An antibody Fv against a Bacteroidota cupin domain

The target, a cupin type-2 domain-containing protein from Bacteroidota: MSSNSFLRLKEDILEKELVPGFNARLIHTDEVTIGHVQAQKGSVLPEHQHPHQQVTNVISGKLSMTVDGKTKICEAGDAVVIPGNTPHSAEALTDCYLIDVFHPVREDYK

The starting Fv: VH: QVQLQESGPELVKPGASVKISCKASGYTFTEYGISWVKQSNGKSLEWIGIIYTYRGSTNYNQKFKGKATLTVDQASSTAYMQLNSLTSEDSAVYYCVRDGDPPFPGFYWGQGTTLTVSS VL: DIVLTQSPSSIYASLGERVTLTCKASQDIKKWVNWFQQKPGKSPKTLIYRANKLDDGVPSRFSGGGSGQDYSLTISSLEFEDIGIYYCLQDLYTPKTFGGGTRLEIK

Structure prediction before any mutation:
């Protein structure tokens, strides 16, 4: 199996709906999953947890994030660190573009 | 095979407290939340709250705050719900439920614990 | 709290009949609706999640649909084993809330 080090997201990676209103192009390595996420204004990801630690980087838009009961509105240039098995939820207050980093790889997204 | 085994039926007097257990198996206990649900009169379902099993964080339906207390024991993979100051209105079947993890379903129900509060 | 109104309260239908149950939410729940079946004396069992996705092991005669505030569960051809109470649940907003249930009987 050859691996391609150079990816053109829109040409090489199909967009996948993770949940209603959150669509992602996913990059998987041996150790991490990186999601380029488009979130539609008004979309809500309900409170949940997963074993993967996560860093959500807000590239554009305004995202309300709740992590273990604490809520902050995140804007472009902000990042949110979510430890593994920590309850969190999100609401897109505008259309958002996010980069999510997960460790370990999110096999459930493949 | 995911299994949630609840403790057996309880018959208690008004004013007492009860603690219902929910032993989980077939998956990694700390990766999923455990919700509790009340079924009254064999039909009406009400969500009581959830406990997130790794950190012990809880989120309660406001209706059940003060009535129900959710805890976990990670070492035994067991969730608990304590119900306080029991009245006849607390007579119901109580379920523990492994809550879903988006994007997948994952609602797995225990067999239910019948609680009867009788004077 | 989000109110889920299920109708009808009871359905009496013949074997092989197409049956549709409805669940109306008091506000937009964005397809975050689940359907459960509870057979007599048993715990609820998941049928449908995210409005239209069939849970593992559920017969293909079951399907879900809808959007916004209006959701439905359809059984394409009723079988004897389908007798029970069917519930919808919204899990978008806290507290999670259930509909009142629809009892399905064979006439």
């Amino acid at each position: 199996m050859s691996s391609n080090s150079f990816l053109r997201l829109k040409e090489d990676i199909l967009e996948k709906e993770l949940v209603p209103g959150f669509n992602a192009r996913l990059i998987h390595t041996d150790e991490v999953t990186i999601g380029h996420v488009q979130a539609q204004k008004g979309s809500v990801l309900p409170e949940h947890q997963h074993p993967h630690q996560q860093v959500t980087n807000v590239i554009s838009g305004k995202l309300s994030m709740t992590v273990d009961g604490k809520t902050k509105i995140c804007e472009a240039g902000d990042a949110v660190v979510i430890p593994g098995n920590t309850p969190h939820s999100a609401e897109a207050l505008t259309d958002c573009y996010l980069i999510d980093v997960f460790h370990p790889v999110r096999e459930d997204y493949k | 095979q995911v299994q949630l085994q609840e403790s057996g039926p309880e018959l208690v007097k008004p004013g007492a407290s009860v603690k219902i257990s929910c032993k989980a198996s077939g998956y990694t206990f700390t990766e999923y939340g455990i919700s509790w649900v009340k079924q009254s009169n064999g039909k009406s379902l009400e969500w009581i709250g959830i406990i997130y099993t790794y950190r012990g964080s809880t989120n309660y339906n406001q209706k059940f705050k003060g009535k129900a207390t959710l805890t976990v024991d990670q070492a035994s993979s067991t969730a608990y719900m304590q119900l306080n100051s029991l009245t006849s209105e607390d007579s119901a079947v109580y379920y523990c439920v492994r809550d879903g993890d988006p994007p997948f379903p994952g609602f797995y129900w225990g067999q239910g614990t019948t609680l009867t509060v009788s004077s | 709290d989000i109110v889920l109104t299920q109708s009808p309260s009871s359905i009496y239908a013949s074997l092989g009949e197409r049956v549709t149950l409805t669940c109306k939410a008091s506000q937009d729940i964005k397809k975050w609706v689940n359907w459960f079946q509870q057979k007599p004396g048993k715990s609820p069992k998941t049928l449908i999640y995210r409005a239209n996705k069939l849970d593992d092991g559920v017969p293909s005669r079951f399907s879900g649909g809808g959007s916004g505030q209006d959701y439905s569960l359809t059984i394409s051809s009723l079988e004897f084993e389908d007798i029970g109470i069917y519930y919808c649940l919204q899990d978008l907003y806290t507290p999670k809330t259930f509909g009142g249930g629809t009892r399905l009987e064979i006439k």

The site is mostly loop. It takes in the target's stretch from Gly42 to Pro51, the neighbouring Asp68 and Gly84 to Pro87, a patch from Leu18 to Pro20, and Arg106, Asp108 and Tyr109. Antibody residues are marked HC or LC for heavy or light chain and numbered sequentially along each; unmarked residues are the target's. At the start, CDR-H1 meets Gln49 and Pro51, CDR-H2 spans Glu47 to Gln49, Asp68 and Asn85 to Pro87, and CDR-H3 reaches from Leu45 and His48 to Asp108 and Tyr109. The light chain covers Val19, Pro20, Val44 and Pro46.

Every structure and effect here is computed, and none has been confirmed by experiment. Each mutant is built on the best design so far and compared with it.

Consider HC Tyr52Arg with LC Trp32Ser, which is predicted to worsen binding greatly. HC Tyr52, in CDR-H2, lies against Glu47, His48, Gln49 and Pro87 and hydrogen bonds to Glu47, while LC Trp32, in CDR-L1, covers Val19, Pro20 and Pro46. The mutant has no reliable placement on the target, so its contacts cannot be read. Losing both broad aromatic surfaces is a plausible cause, but their shares cannot be separated.

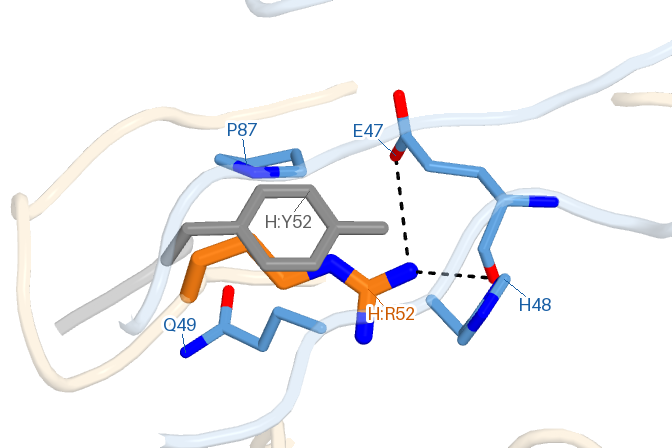
HC Tyr52Arg beside Glu47, His48, Gln49 and Pro87, with the old side chain in gray, the new one in orange and target residues in blue. Throughout, dashed lines are the polar contacts of just the one model drawn; some don't hold up in repeat predictions, and the text doesn't count them.

With HC Tyr52Ile, HC Tyr54Phe and LC Asp91Thr, the modelled complex seems far more loosely bound. Originally, HC Tyr54 rests on Asn85 and LC Asp91 only grazes Pro46. Again the binding mode is too uncertain to interpret. I suspect HC position 52 most, since a branched isoleucine cannot reproduce the flat face of a ring.

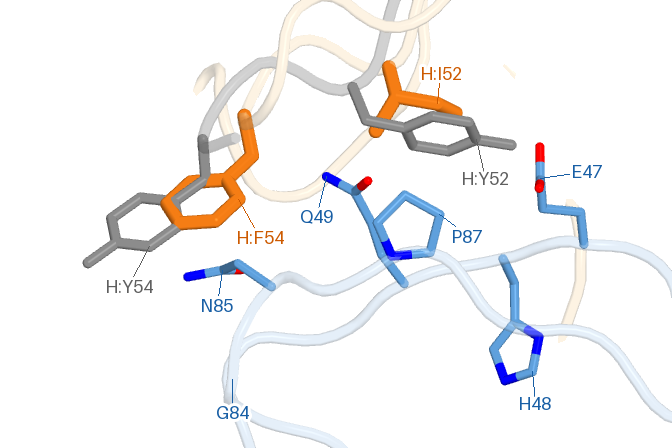
HC Tyr52Ile and Tyr54Phe with Glu47 to Gln49, Gly84, Asn85 and Pro87.

In the mutant HC Thr53Arg plus HC Arg55Phe, predicted binding is greatly diminished. HC Thr53 hardly reaches Gln49, whereas HC Arg55 lies along Asp68 and Thr86 and forms a salt bridge with Asp68. Phenylalanine cannot make that bridge, and arginine at HC position 53 may crowd the loop, but with no dependable model of the complex these remain guesses.

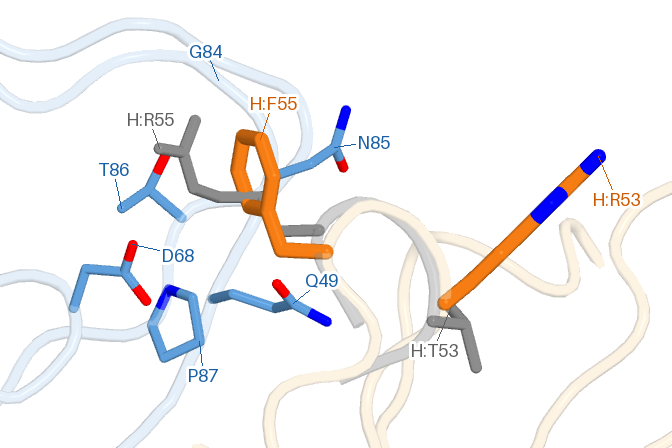
HC Thr53Arg and Arg55Phe near Gln49, Asp68 and Gly84 to Pro87.

If HC Glu31Ser is introduced, the prediction is essentially no change in binding. Like the glutamate, this CDR-H1 serine hydrogen bonds to Gln49 through its backbone and sits against Pro51. The carboxylate apparently adds little, and the starting design stays in place.

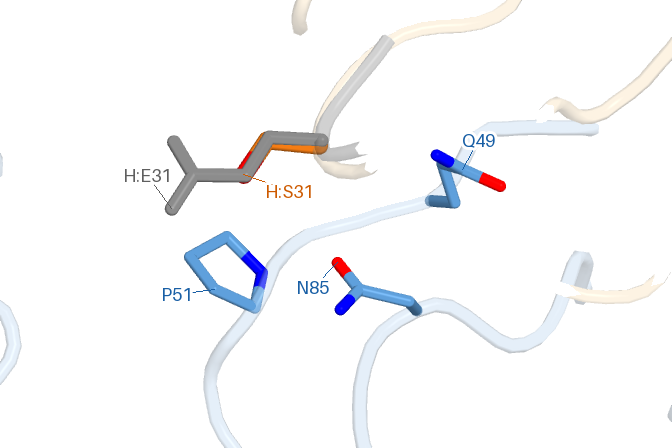
HC Glu31Ser next to Gln49, Pro51 and Asn85.

With HC Tyr52Phe and HC Arg55Ser, predicted binding holds steady. Phenylalanine gives up the hydrogen bond to Glu47 but keeps the packing on Glu47, His48, Gln49 and Pro87. Serine loses the salt bridge and merely brushes Asp68 and Pro87. Unless the two mutations offset each other, the ring at HC position 52 matters more than its hydroxyl, and the bridge is dispensable here. Neither mutation is kept.

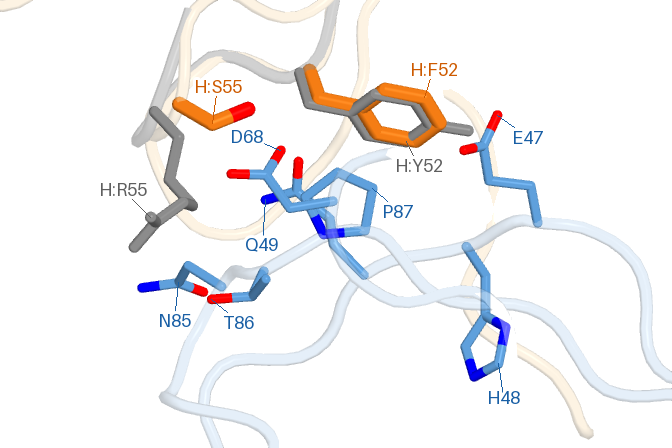
HC Tyr52Phe and Arg55Ser with Glu47 to Gln49, Asp68 and Asn85 to Pro87.

Consider HC Tyr54Arg, HC Arg55Phe and LC Leu92Ile, which together tend to worsen predicted binding. The new arginine still rests on Asn85 and adds a hydrogen bond to the Gly84 backbone, and the CDR-L3 isoleucine covers Val44 and Pro46 as leucine does. The phenylalanine leaves Asp68 and scarcely meets Asn85 and Thr86. Elsewhere HC Asn59 loses its bond to Glu47, while LC Trp32 gains contact with Val44 and Leu45. Since serine is tolerated at HC position 55, a bulky ring poorly suited to this polar spot seems likelier than the lost charge, though no mutation is isolated.

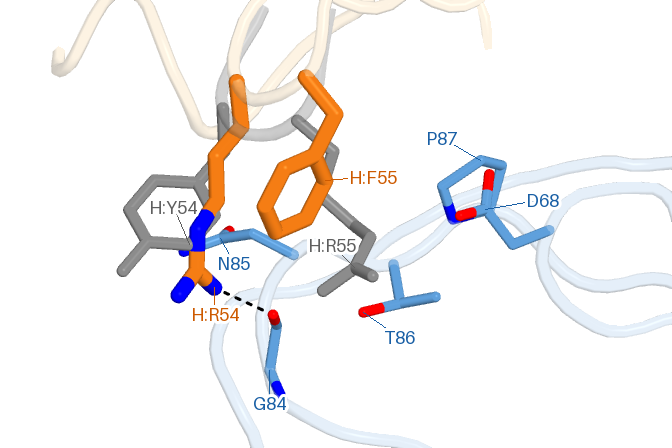
HC Tyr54Arg and Arg55Phe beside Asp68 and Gly84 to Pro87.

With HC Glu31Asn, the modelled complex seems more tightly bound. Asparagine keeps the contacts with Gln49 and Pro51 and adds a hydrogen bond to Asn85, which the backbone of HC Thr30 now engages too. Neither glutamate nor serine makes this bond, so the amide probably has the right reach to tie CDR-H1 to a second target loop. This becomes the best design so far.

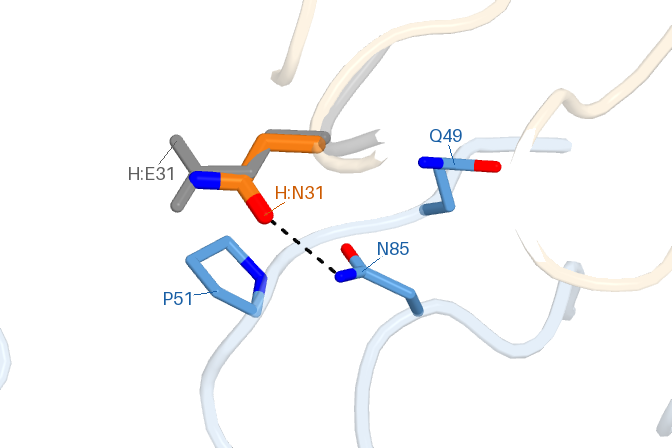
HC Glu31Asn with Gln49, Pro51 and Asn85.

In the mutant HC Pro102Ile plus LC Thr94Tyr, predicted binding is enhanced. In CDR-H3, isoleucine extends the proline's packing on Leu45 and His48 to Pro46, and its backbone hydrogen bonds to Arg106. In CDR-L3, tyrosine lies against Glu47 and hydrogen bonds to it, where threonine had no lasting contact. HC Tyr52 also gains a bond to the Glu47 backbone, and HC Gly100 pairs backbone to backbone with Gln49. These gains apparently outweigh losing the HC Asn59 bond to Glu47 and a salt bridge between HC Asp101 and Arg106. Either mutation could be responsible, and both are carried forward.

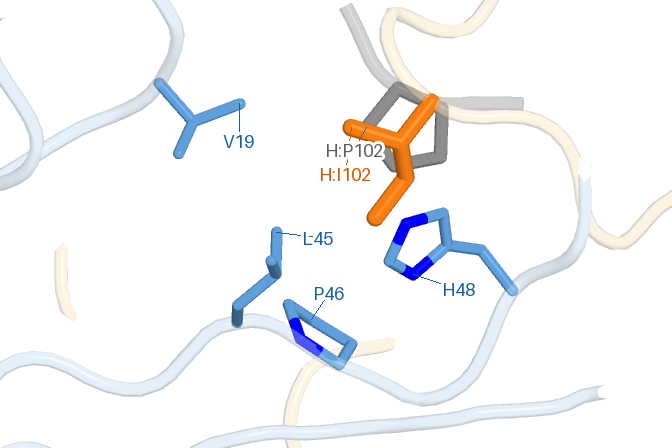
HC Pro102Ile among Val19, Leu45, Pro46 and His48.

If HC Asn31Leu, HC Arg55Tyr and HC Asn59Ser are introduced, the predicted verdict is severe impairment. Leucine keeps the Gln49 and Pro51 contacts but has no polar side chain for Asn85, and the HC Thr30 bond to Asn85 goes too. Tyrosine trades Asp68 and Thr86 for packing on Asn85, while HC position 59 stays marginal to Glu47. HC Tyr52 also loses its bond to the Glu47 backbone. Undoing the Asn85 bonds probably hurts, and another ring at HC position 55 may compound it.

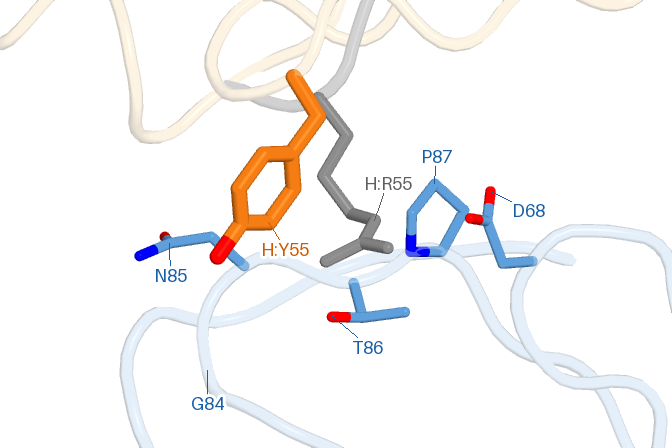
HC Arg55Tyr near Asp68 and Gly84 to Pro87.

With HC Tyr54Gly, predicted binding weakens. The tyrosine lies over Asn85, and glycine makes no consistent contact. This single mutation suggests that covering Asn85 is worthwhile, although glycine may also loosen CDR-H2.

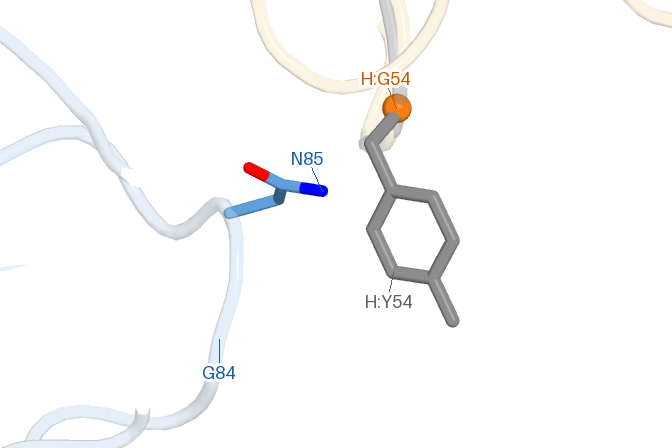
HC Tyr54Gly beside Gly84 and Asn85.

Consider LC Trp32Val, which is expected to worsen binding greatly. The indole spans Val19, Pro20 and Pro46, whereas valine only skims the prolines. HC Ile102 also loses its hold on Leu45 and Arg106. Hydrophobicity alone is evidently not enough: this patch seems to need a broad ring, which may also brace CDR-H3.

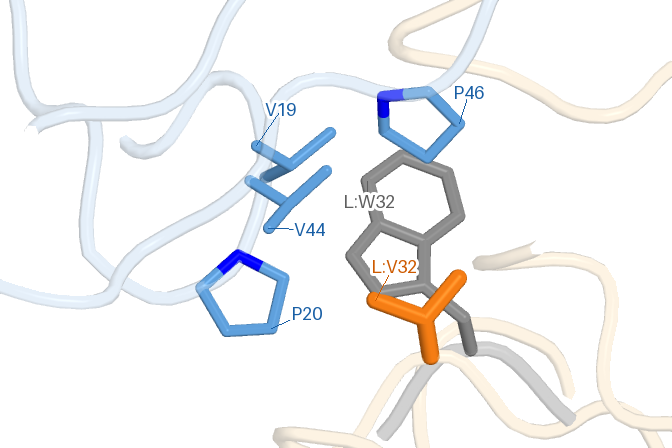
LC Trp32Val with Val19, Pro20, Val44 and Pro46.

With HC Tyr52His, the modelled complex seems far more loosely bound. Histidine hydrogen bonds to Gln49 and still meets Pro87, but loses the packing along Glu47 to Gln49 and the bond to the Glu47 backbone. HC Arg55 no longer lies along Asp68 and Thr86, and HC Gly100 loses its pairing with Gln49. Given that phenylalanine preserves the packing, the smaller, more polar imidazole probably fails to fill the space.

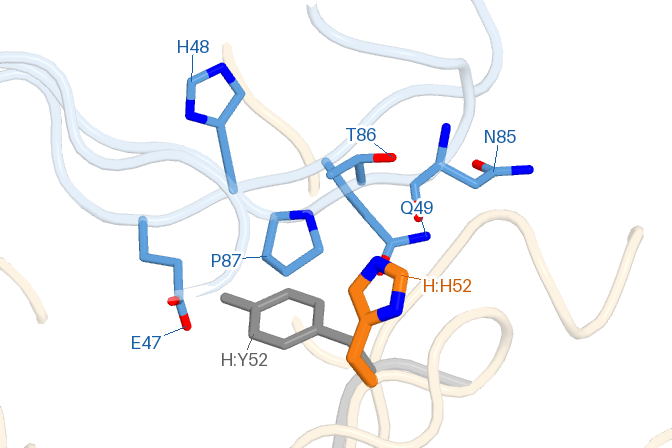
HC Tyr52His against Glu47 to Gln49 and Asn85 to Pro87.

In the mutant HC Gly56Lys, HC Pro103Val and HC Phe104Leu, predicted binding is enhanced. HC position 56 has no stable target contact before or after. Valine rests on Asp108 where proline rested on Tyr109, and leucine grazes Asp108, which the phenylalanine had by now left. HC Arg55 gains Pro87 and LC Arg50 gains Val19, but HC Arg55 packs less on Asp68, and the bonds from HC Ser57 to Asp68 and HC Ile102 to Arg106 disappear. The contacts do not clearly explain the gain; replacing the proline may let CDR-H3 settle better. All three mutations join the best design so far.

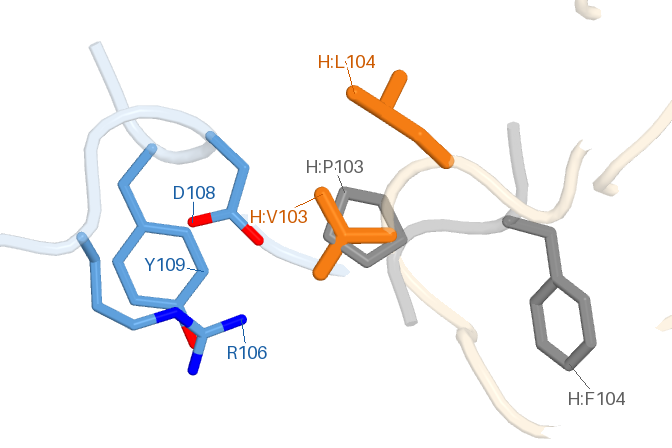
HC Pro103Val and Phe104Leu near Arg106, Asp108 and Tyr109.

If HC Thr30Val and HC Gly33Asp are introduced, the predicted verdict is severe impairment. Valine preserves the threonine's backbone bonds to Gln49 and Asn85. Aspartate just reaches Gln49, where glycine had no lasting contact, and HC Gly100 and HC Val103 lose their contacts with Gln49 and Asp108. I would suspect the charged side chain of crowding a spot that had none, though the pair cannot be separated.

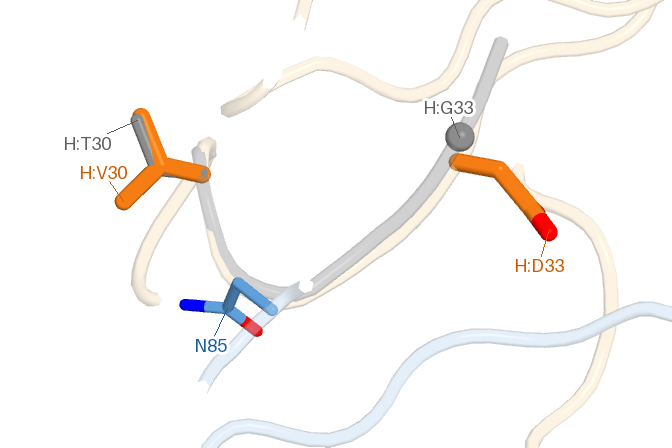
HC Thr30Val and Gly33Asp, with Asn85 drawn.

With HC Asn31Asp, HC Tyr32Gln and LC Lys30Arg, predicted binding weakens sharply. Aspartate retains the asparagine's contacts, HC position 32 remains marginal to Gln49, and arginine keeps the lysine's bond to the Gly42 backbone while adding some packing. These local contacts do not explain the drop. Further off, gains at Leu18 and Val19 come with the loss of HC Arg55 on Pro87 and, again, of the HC Gly100 pairing with Gln49. Perhaps the HC Tyr32 ring helps hold the heavy-chain loops in position.

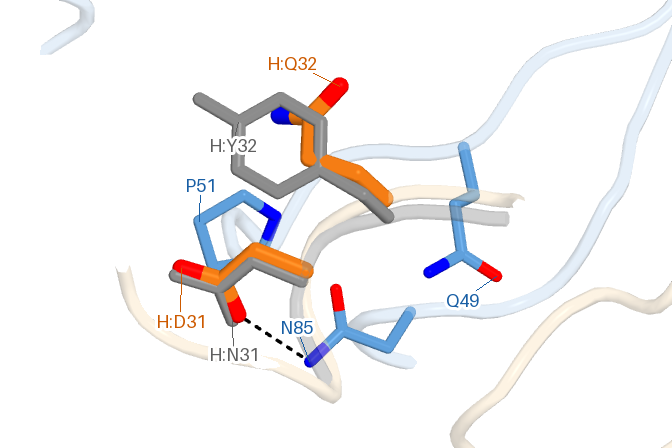
HC Asn31Asp and Tyr32Gln with Gln49, Pro51 and Asn85.

Consider HC Asp101Tyr, LC Arg50Lys and LC Leu92Tyr, which together tend to worsen predicted binding. HC Tyr101 removes a like-charge approach to Asp108, hydrogen bonds to it and packs on it and His50, which looks favorable. But the CDR-L2 lysine keeps only Val19 and lets go of Pro20, and LC Tyr92 bonds to the Val44 backbone while leaving Pro46. Uncovering those prolines may cost more than the new bonds return.

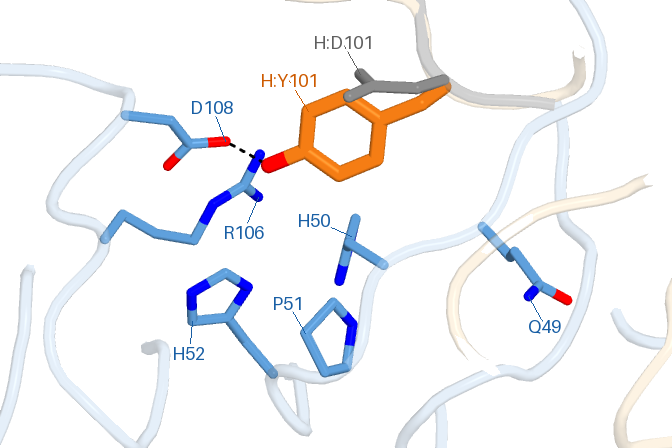
HC Asp101Tyr among Gln49 to His52, Arg106 and Asp108.

The best design overall therefore carries HC Glu31Asn, Gly56Lys, Pro102Ile, Pro103Val and Phe104Leu, together with LC Thr94Tyr. It is predicted to bind far better than the starting Fv, and its interface is modelled with confidence.

Its sequences: VH: QVQLQESGPELVKPGASVKISCKASGYTFTNYGISWVKQSNGKSLEWIGIIYTYRKSTNYNQKFKGKATLTVDQASSTAYMQLNSLTSEDSAVYYCVRDGDIVLPGFYWGQGTTLTVSS VL: DIVLTQSPSSIYASLGERVTLTCKASQDIKKWVNWFQQKPGKSPKTLIYRANKLDDGVPSRFSGGGSGQDYSLTISSLEFEDIGIYYCLQDLYYPKTFGGGTRLEIK

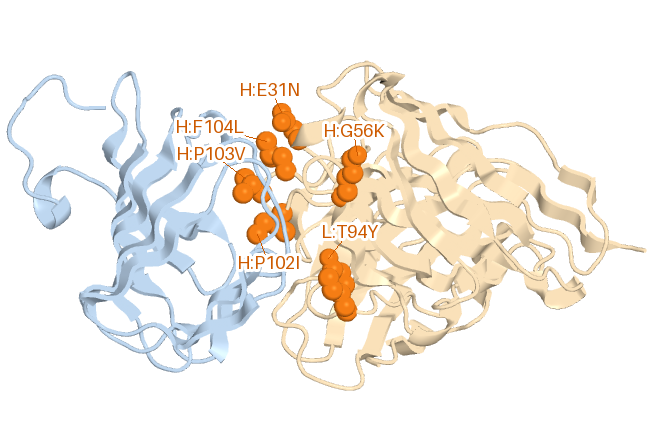
The whole final complex, with the target in pale blue, the Fv in pale orange and side chains that differ from the start as orange spheres.

Above all, the predictions favor two aromatic anchors: a six-membered ring at HC position 52 along Glu47 to Gln49 and Pro87, and tryptophan at LC position 32 over Val19, Pro20 and Pro46. At Asn85 they favor asparagine at HC position 31 for hydrogen bonding and a large side chain such as HC Tyr54 for cover. They also favor HC Ile102 on Leu45, Pro46 and His48 together with LC Tyr94 on Glu47, and the combination of HC Lys56, Val103 and Leu104, although each set is supported only as a group.

The clearest things to avoid are histidine at HC position 52, a small residue at LC position 32 and glycine at HC position 54. On less direct evidence, the predictions also disfavor rings at HC position 55, where arginine or serine serves, aspartate in place of HC Gly33, and mutations that uncover Pro20 and Pro46 or break the backbone pairing of HC Gly100 with Gln49.